# Mutating a nanobody against a Pseudomonas DUF1654 domain-containing protein

Target, the DUF1654 domain-containing protein: MEAHSLDRQSAKTYAALTRRIHAAVHSRLAQAEHQVIIRREPHESQSDWDRLIEEIRDAEVVTITPRPDGSAHLAWYVENEL

Starting nanobody, numbered sequentially along the chain: QVQLQESGGGLVQAGGSLRLSCAASGRTFSLYIMGWFRQAPGKEREFVAAVSWDGSSTYYADSVKGRFTISRDNAKNTVFLQMNSLKPEDTAVYYCAGLNLVRTDVYSDRYDYWGKGTQVTVSS

This is the structural model for those sequences.
Amino acid sequence: MEAHSLDRQSAKTYAALTRRIHAAVHSRLAQAEHQVIIRREPHESQSDWDRLIEEIRDAEVVTITPRPDGSAHLAWYVENEL
Amino acid sequence: QVQLQESGGGLVQAGGSLRLSCAASGRTFSLYIMGWFRQAPGKEREFVAAVSWDGSSTYYADSVKGRFTISRDNAKNTVFLQMNSLKPEDTAVYYCAGLNLVRTDVYSDRYDYWGKGTQVTVSS
């Protein structure tokens, strides 16, 4: 019961972080440049952030580079449509 | 090892309903657009439906709009396709597929991960 409730709470906080990062990746500038810098906001947990970074690192088309200030640079390749 | 496993297919009468499920394993797909495709014998694989990573956007082929509903439960790493008002022309193998988070070509069949498929047969 309590473990299940904590799992739902963690899923909610992780989903909120994921929604924010997805919006950053799909922003007009990020899509035009095929890159974006992301950073954890103060209200977001380090464990959710670390989990997200691990999931992004597993993506075959995305390169993630940690930065000294704790942010991460995401870059990706998109096939030429022309 | 990444796997997508469809279930819920079967034989159903025209006008009936089926609910397909796609269970993902080997990685979390919470950052992926998830979709359903289908292929009837002798035909090319065609797009059916897709859902954005958080479920807020859904996409449908014209042939299924109003009859099919895609949804997802990221806590269970599962995607669903509710198929109502089924017709004989819906008979096909249905495939679950995943498109990585940076892609925007939702309608193409160039998804990155694919399931093995589940048969749906609609009899008249």

All structures and outcomes here are computed predictions, with no affinity measurements behind them.

1. The variant Ser30Gly/Leu101Asn had far lower predicted affinity than its parent, the starting nanobody, and could not be placed reliably on the target. In the parent, Ser30 in CDR1 hydrogen-bonded to target Glu55, while Leu101 in CDR3 lay against target Ile56 and bonded to His26 through its backbone. Glycine removed a hydroxyl and asparagine made a nonpolar contact polar; either could have been responsible.

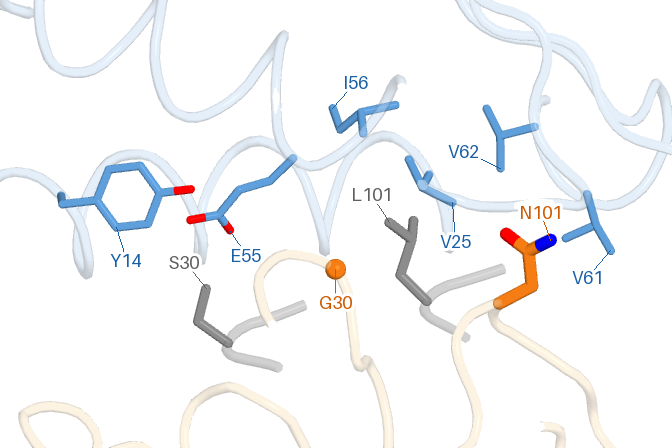
Ser30Gly/Leu101Asn laid onto the parent's pose near target Val25, Glu55 and Ile56, with old side chains gray, new ones orange and target residues blue. These views use one predicted model apiece and draw its polar contacts as dashes; the text counts only contacts that most of the models share.

2. With Leu101Phe, the binder's predicted hold on the target was about the same. The ring kept the Ile56 contact and also reached target Val62, and the backbone bond to His26 survived. The site apparently accepted a larger hydrophobe without rewarding it, and the parent was retained.

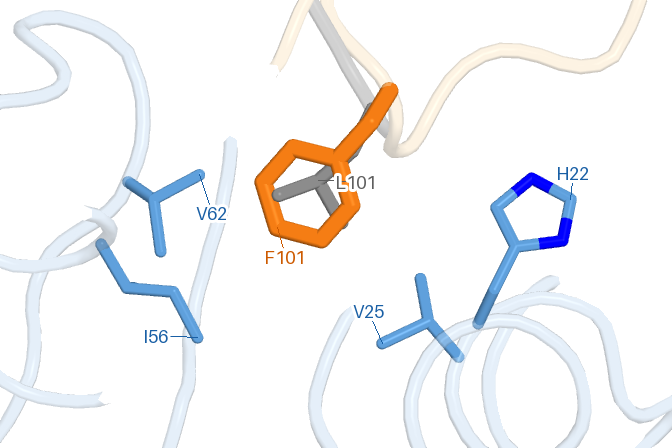
Leu101Phe with target His22, Val25, Ile56 and Val62.

3. The Tyr113Asn form was predicted to grip about as tightly as the parent. This CDR3 tyrosine had only grazed target Glu60, and asparagine found no lasting partner, so there was probably little to lose. The mutation was not kept.

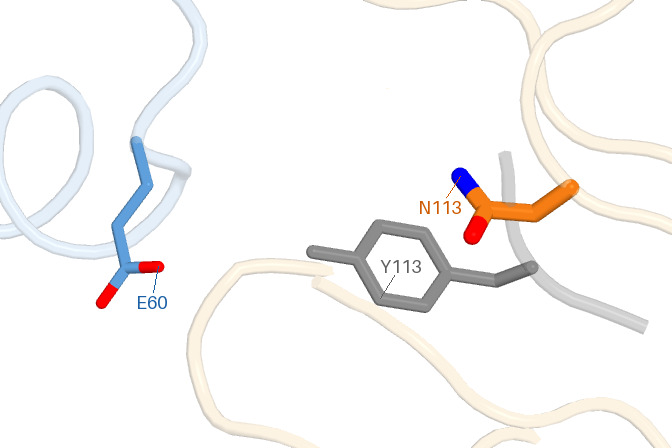
Tyr113Asn beside target Glu60.

4. As for Leu31Asp/Asn100Lys, the binder ended up with much worse predicted binding and no dependable pose. Leu31 in CDR1 had nestled among target Thr18, Leu52, Glu55 and Ile56, and Asn100 in CDR3 had rested on Val61. Both mutations brought charge to nonpolar surface, and the aspartate would also have faced acidic Glu55. Their separate costs could not be told apart.

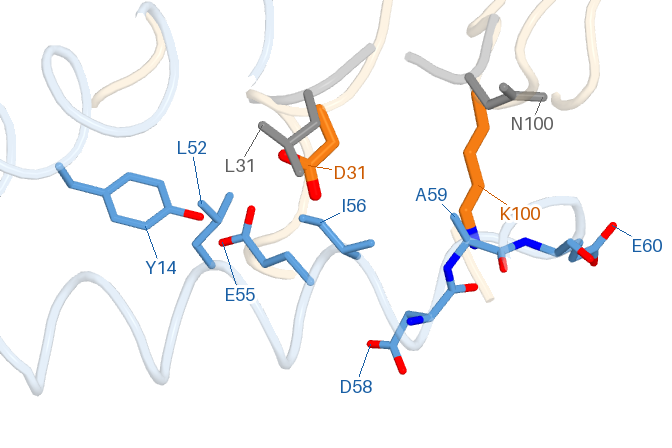
Leu31Asp/Asn100Lys laid onto the parent's pose near target Leu52, Glu55, Ile56 and Asp58.

5. Under Val102Glu, predicted affinity fell steeply, and no convincing complex emerged. Val102 in CDR3 had sat against target Val25 and Trp76. A longer, charged side chain probably fitted badly there, since a carboxylate would have to shed water with no polar partner to compensate.

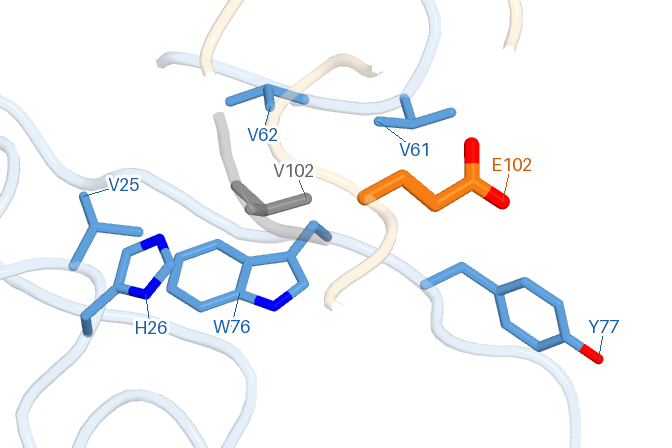
Val102Glu laid onto the parent's pose near target Val25, Val62 and Trp76.

6. The variant Ser30Tyr/Leu101Asp also fell far below the parent in predicted affinity, with no well-defined pose. A bulky ring replaced the small hydroxyl that bonded to Glu55, and a charge replaced the leucine on Ile56. Since phenylalanine had been tolerated at 101, lost hydrophobicity was a plausible cause, but as in variant 1, position 30 had changed too.

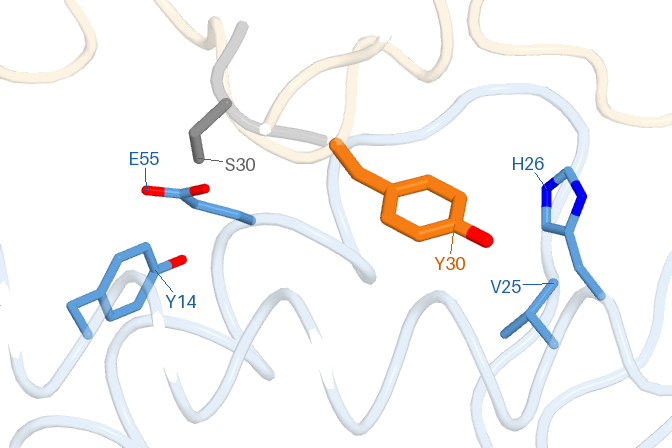
Ser30Tyr laid onto the parent's pose near target Tyr14 and Glu55.

7. With Arg110Thr in place, the predicted hold on the target hardly changed. Arg110 in CDR3 had only brushed target Glu79, and threonine made no persistent contact. The arginine's charge seemed to contribute little, and the starting nanobody remained the parent.

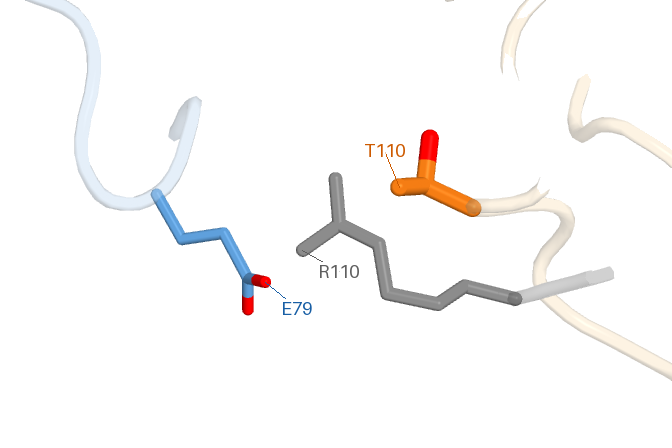
Arg110Thr beside target Glu79.

8. The Trp53His form was predicted to grip the target more tightly. Tryptophan in CDR2 had lain across target Thr18, Arg19 and His22, hydrogen-bonding to His22. Histidine kept that packing but bonded to Thr18 instead, and the binder's neighboring Asp54 came against Arg19. The smaller ring seemed better matched to this polar stretch of helix, and the variant became the parent.

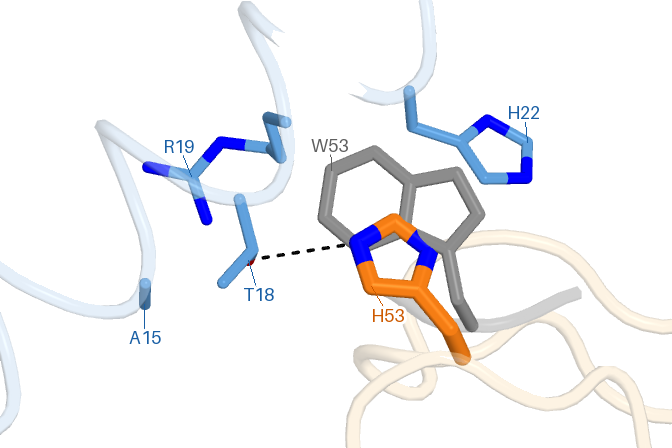
Trp53His with target Ala15, Thr18, Arg19 and His22.

9. As for Val102Ile/Arg103Leu, predicted binding ended up far worse than the new parent's, and the pose became uncertain. Val102 had fitted against target Val25, Val62 and Trp76, with a backbone bond to Gln31, whereas Arg103 had only skimmed His26. Isoleucine's extra carbon may have crowded a snug site, although losing the arginine could also have mattered.

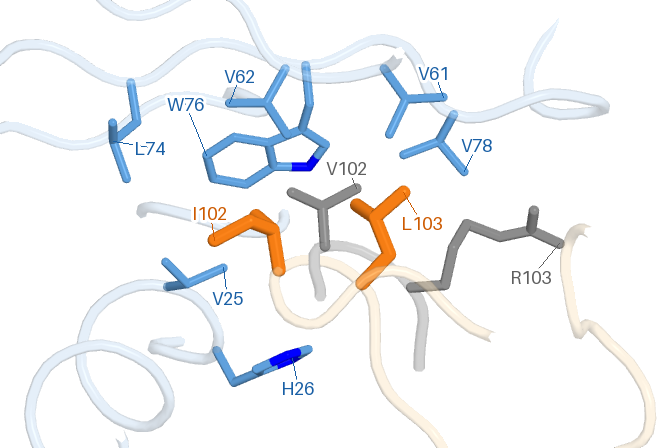
Val102Ile/Arg103Leu with target Val25, His26, Val62 and Trp76.

10. Under Asn100His/Arg110Asn, predicted affinity rose sharply. Asparagine at 100 had touched only Val61; histidine lay against target Ile56, Asp58 and Val61 and hydrogen-bonded to the Ile56 backbone. Elsewhere, the binder's Tyr32 gained a bond to Asp58, its Arg27 switched from the backbone of Asp58 to that of Arg57, and Leu101 met His22, while Leu31 left Leu52. Position 110 had no stable contact before or after, so the histidine was the likelier cause, though it was never tried alone. Both mutations were carried into the new parent.

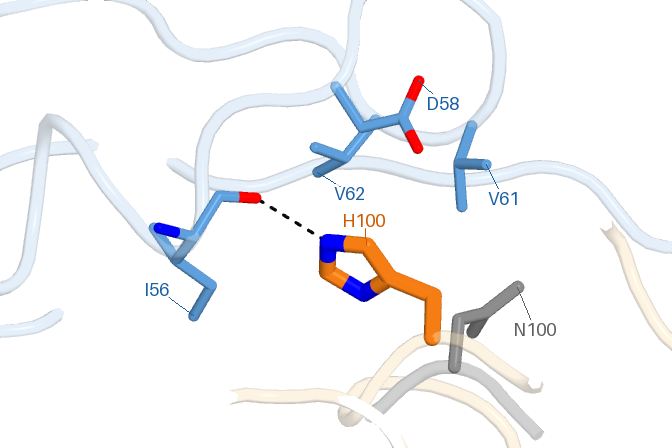
Asn100His with target Ile56, Asp58, Val61 and Val62.

11. The variant Thr28Tyr/His100Ile had far lower predicted affinity than this parent and no trustworthy pose. Isoleucine could not supply the side-chain hydrogen bond that His100 made to the Ile56 backbone, which may explain the drop. However, Thr28 in CDR1 had been just within reach of target Glu55, and a tyrosine there might have interfered as well.

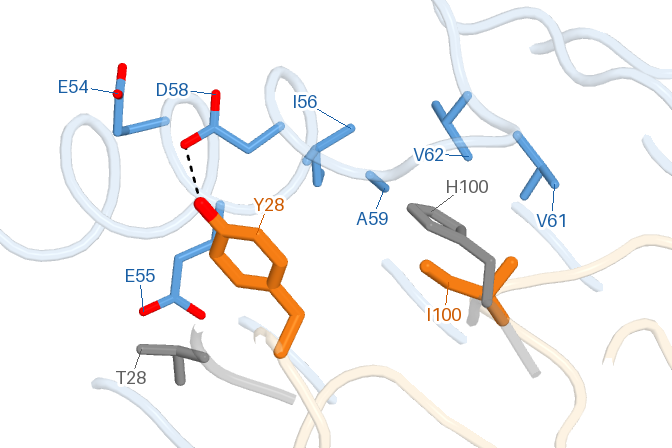
Thr28Tyr/His100Ile with target Glu55, Ile56, Asp58 and Val61.

12. With Val102Phe, the predicted hold loosened drastically, leaving the binder without a settled position. The side chain was still hydrophobic, so the space beside Val25 and Trp76 was probably too small for a ring. Glutamate and isoleucine, both larger than valine, had fitted the same pattern.

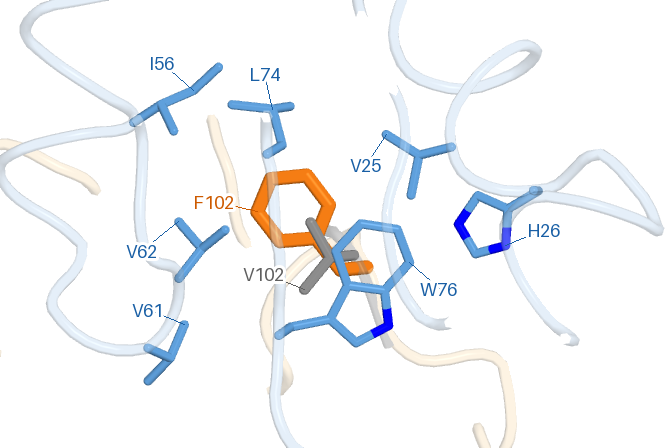
Val102Phe with target Val25, Val62, Leu74 and Trp76.

13. The His53Trp form, a reversion, was predicted to grip less tightly. Tryptophan still lay against Thr18 and His22, but the hydrogen bond to Thr18 disappeared. Histidine had now been preferred in two backgrounds, suggesting that this bond was worth more than a larger ring, and it stayed.

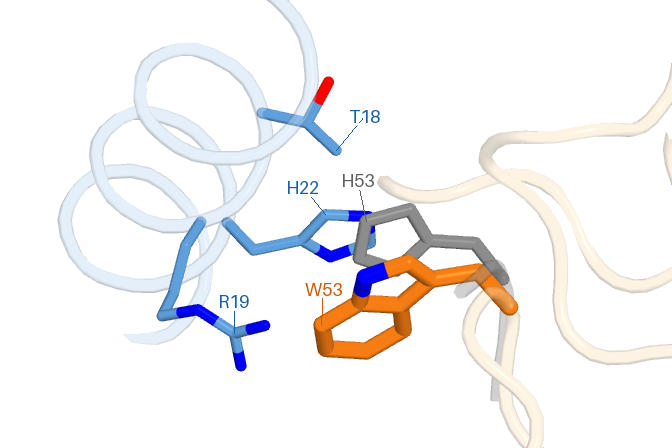
His53Trp with target Thr18, Arg19 and His22.

14. As for Leu101Glu, the binder ended up with far worse predicted binding, in a different pose. Leucine had packed against His22 with its backbone bonded to His26. Glutamate instead formed a salt bridge with target Arg28, bonded to the backbone of Arg28 and Leu29, and touched Leu29. These contacts belonged to a displaced binder and did not make up for the original fit. This single mutation supported the inference that position 101 needed a hydrophobe.

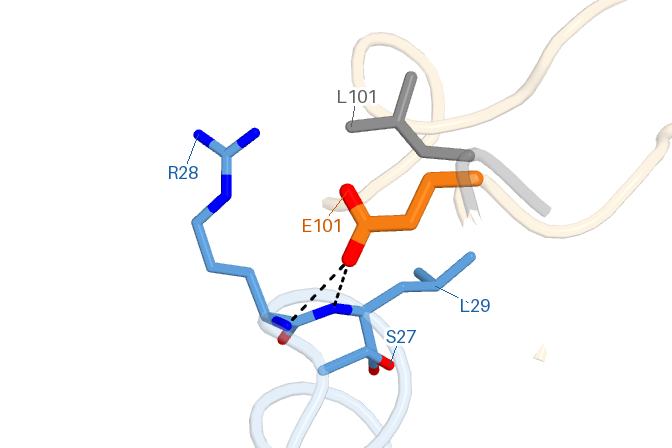
Leu101Glu beside target Ser27, Arg28 and Leu29, with the parent laid onto the new pose.

15. Under Asp112Asn, predicted affinity stayed about level. Both side chains rested on target Val61, so the charge at this CDR3 position seemed dispensable. The binder's Arg103 lost a hydrogen bond to the backbone of target Tyr77 without evident cost, and the parent was retained.

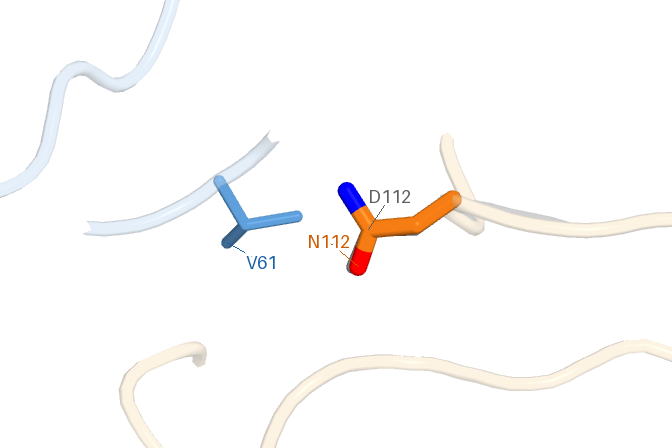
Asp112Asn beside target Val61.

16. The variant Leu101Phe/Thr104Ser had lower predicted affinity than the parent. Phenylalanine kept the His22 contact and the backbone bond to His26, and added Val25. Serine, lacking threonine's methyl, only grazed target His26 and Gln31, where Thr104 in CDR3 had packed. The His100 bond to Ile56 and the Tyr32 bond to Asp58 were lost, and Arg27 and Leu31 regained their earlier contacts. Phenylalanine had been neutral in variant 2, which cast suspicion on the serine, but the ring might have been less welcome next to His100.

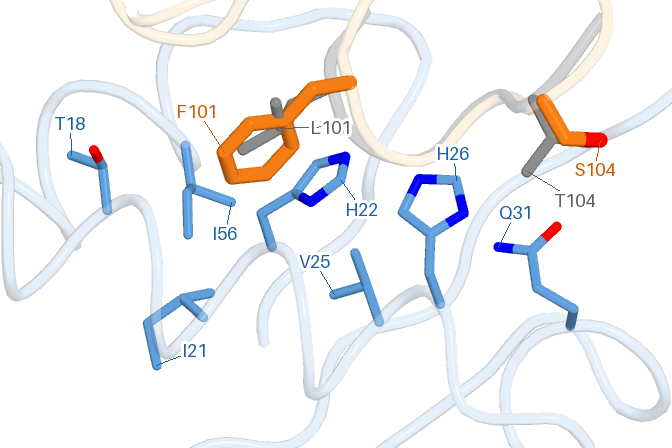
Leu101Phe/Thr104Ser with target His22, Val25, His26 and Gln31.

The best design overall was variant 10, carrying Trp53His/Asn100His/Arg110Asn. It had a confidently modelled interface and was predicted to bind far better than the starting nanobody.

Final sequence: QVQLQESGGGLVQAGGSLRLSCAASGRTFSLYIMGWFRQAPGKEREFVAAVSHDGSSTYYADSVKGRFTISRDNAKNTVFLQMNSLKPEDTAVYYCAGLHLVRTDVYSDNYDYWGKGTQVTVSS

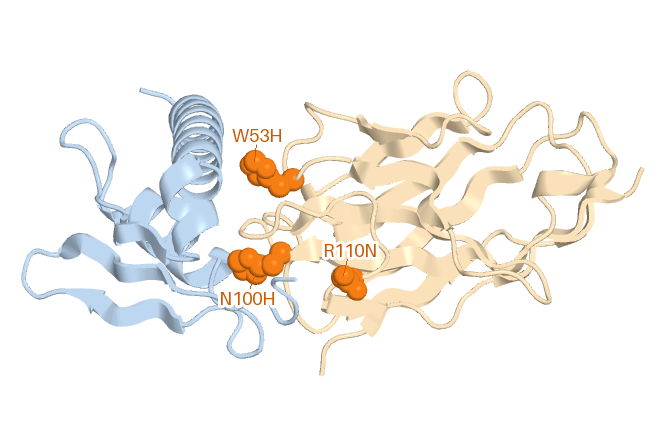
The final complex, with the target pale blue, the binder pale orange and the side chains that differ from the start as orange spheres.

For this target, the predictions favored a closely fitted hydrophobic CDR3 segment flanked by hydrogen-bonding rings. Binder position 102 was best as a small valine against target Val25 and Trp76, and position 101 needed a hydrophobe such as leucine near His22. Histidine was preferred at 53, bonding to Thr18, and probably at 100, bonding to the Ile56 backbone.

Ser30 on target Glu55, Leu31 on Thr18 and Ile56, and Thr104 on His26 and Gln31 looked worth keeping, though they were only changed in pairs with other mutations. Tyr32 and Tyr113 both bonded to target Asp58 in the final model, so the early tolerance at 113 may no longer apply. Positions 110 and 112 appeared permissive. The changes the predictions most clearly disfavored were a negative charge at 101 or 102 and extra bulk at 102.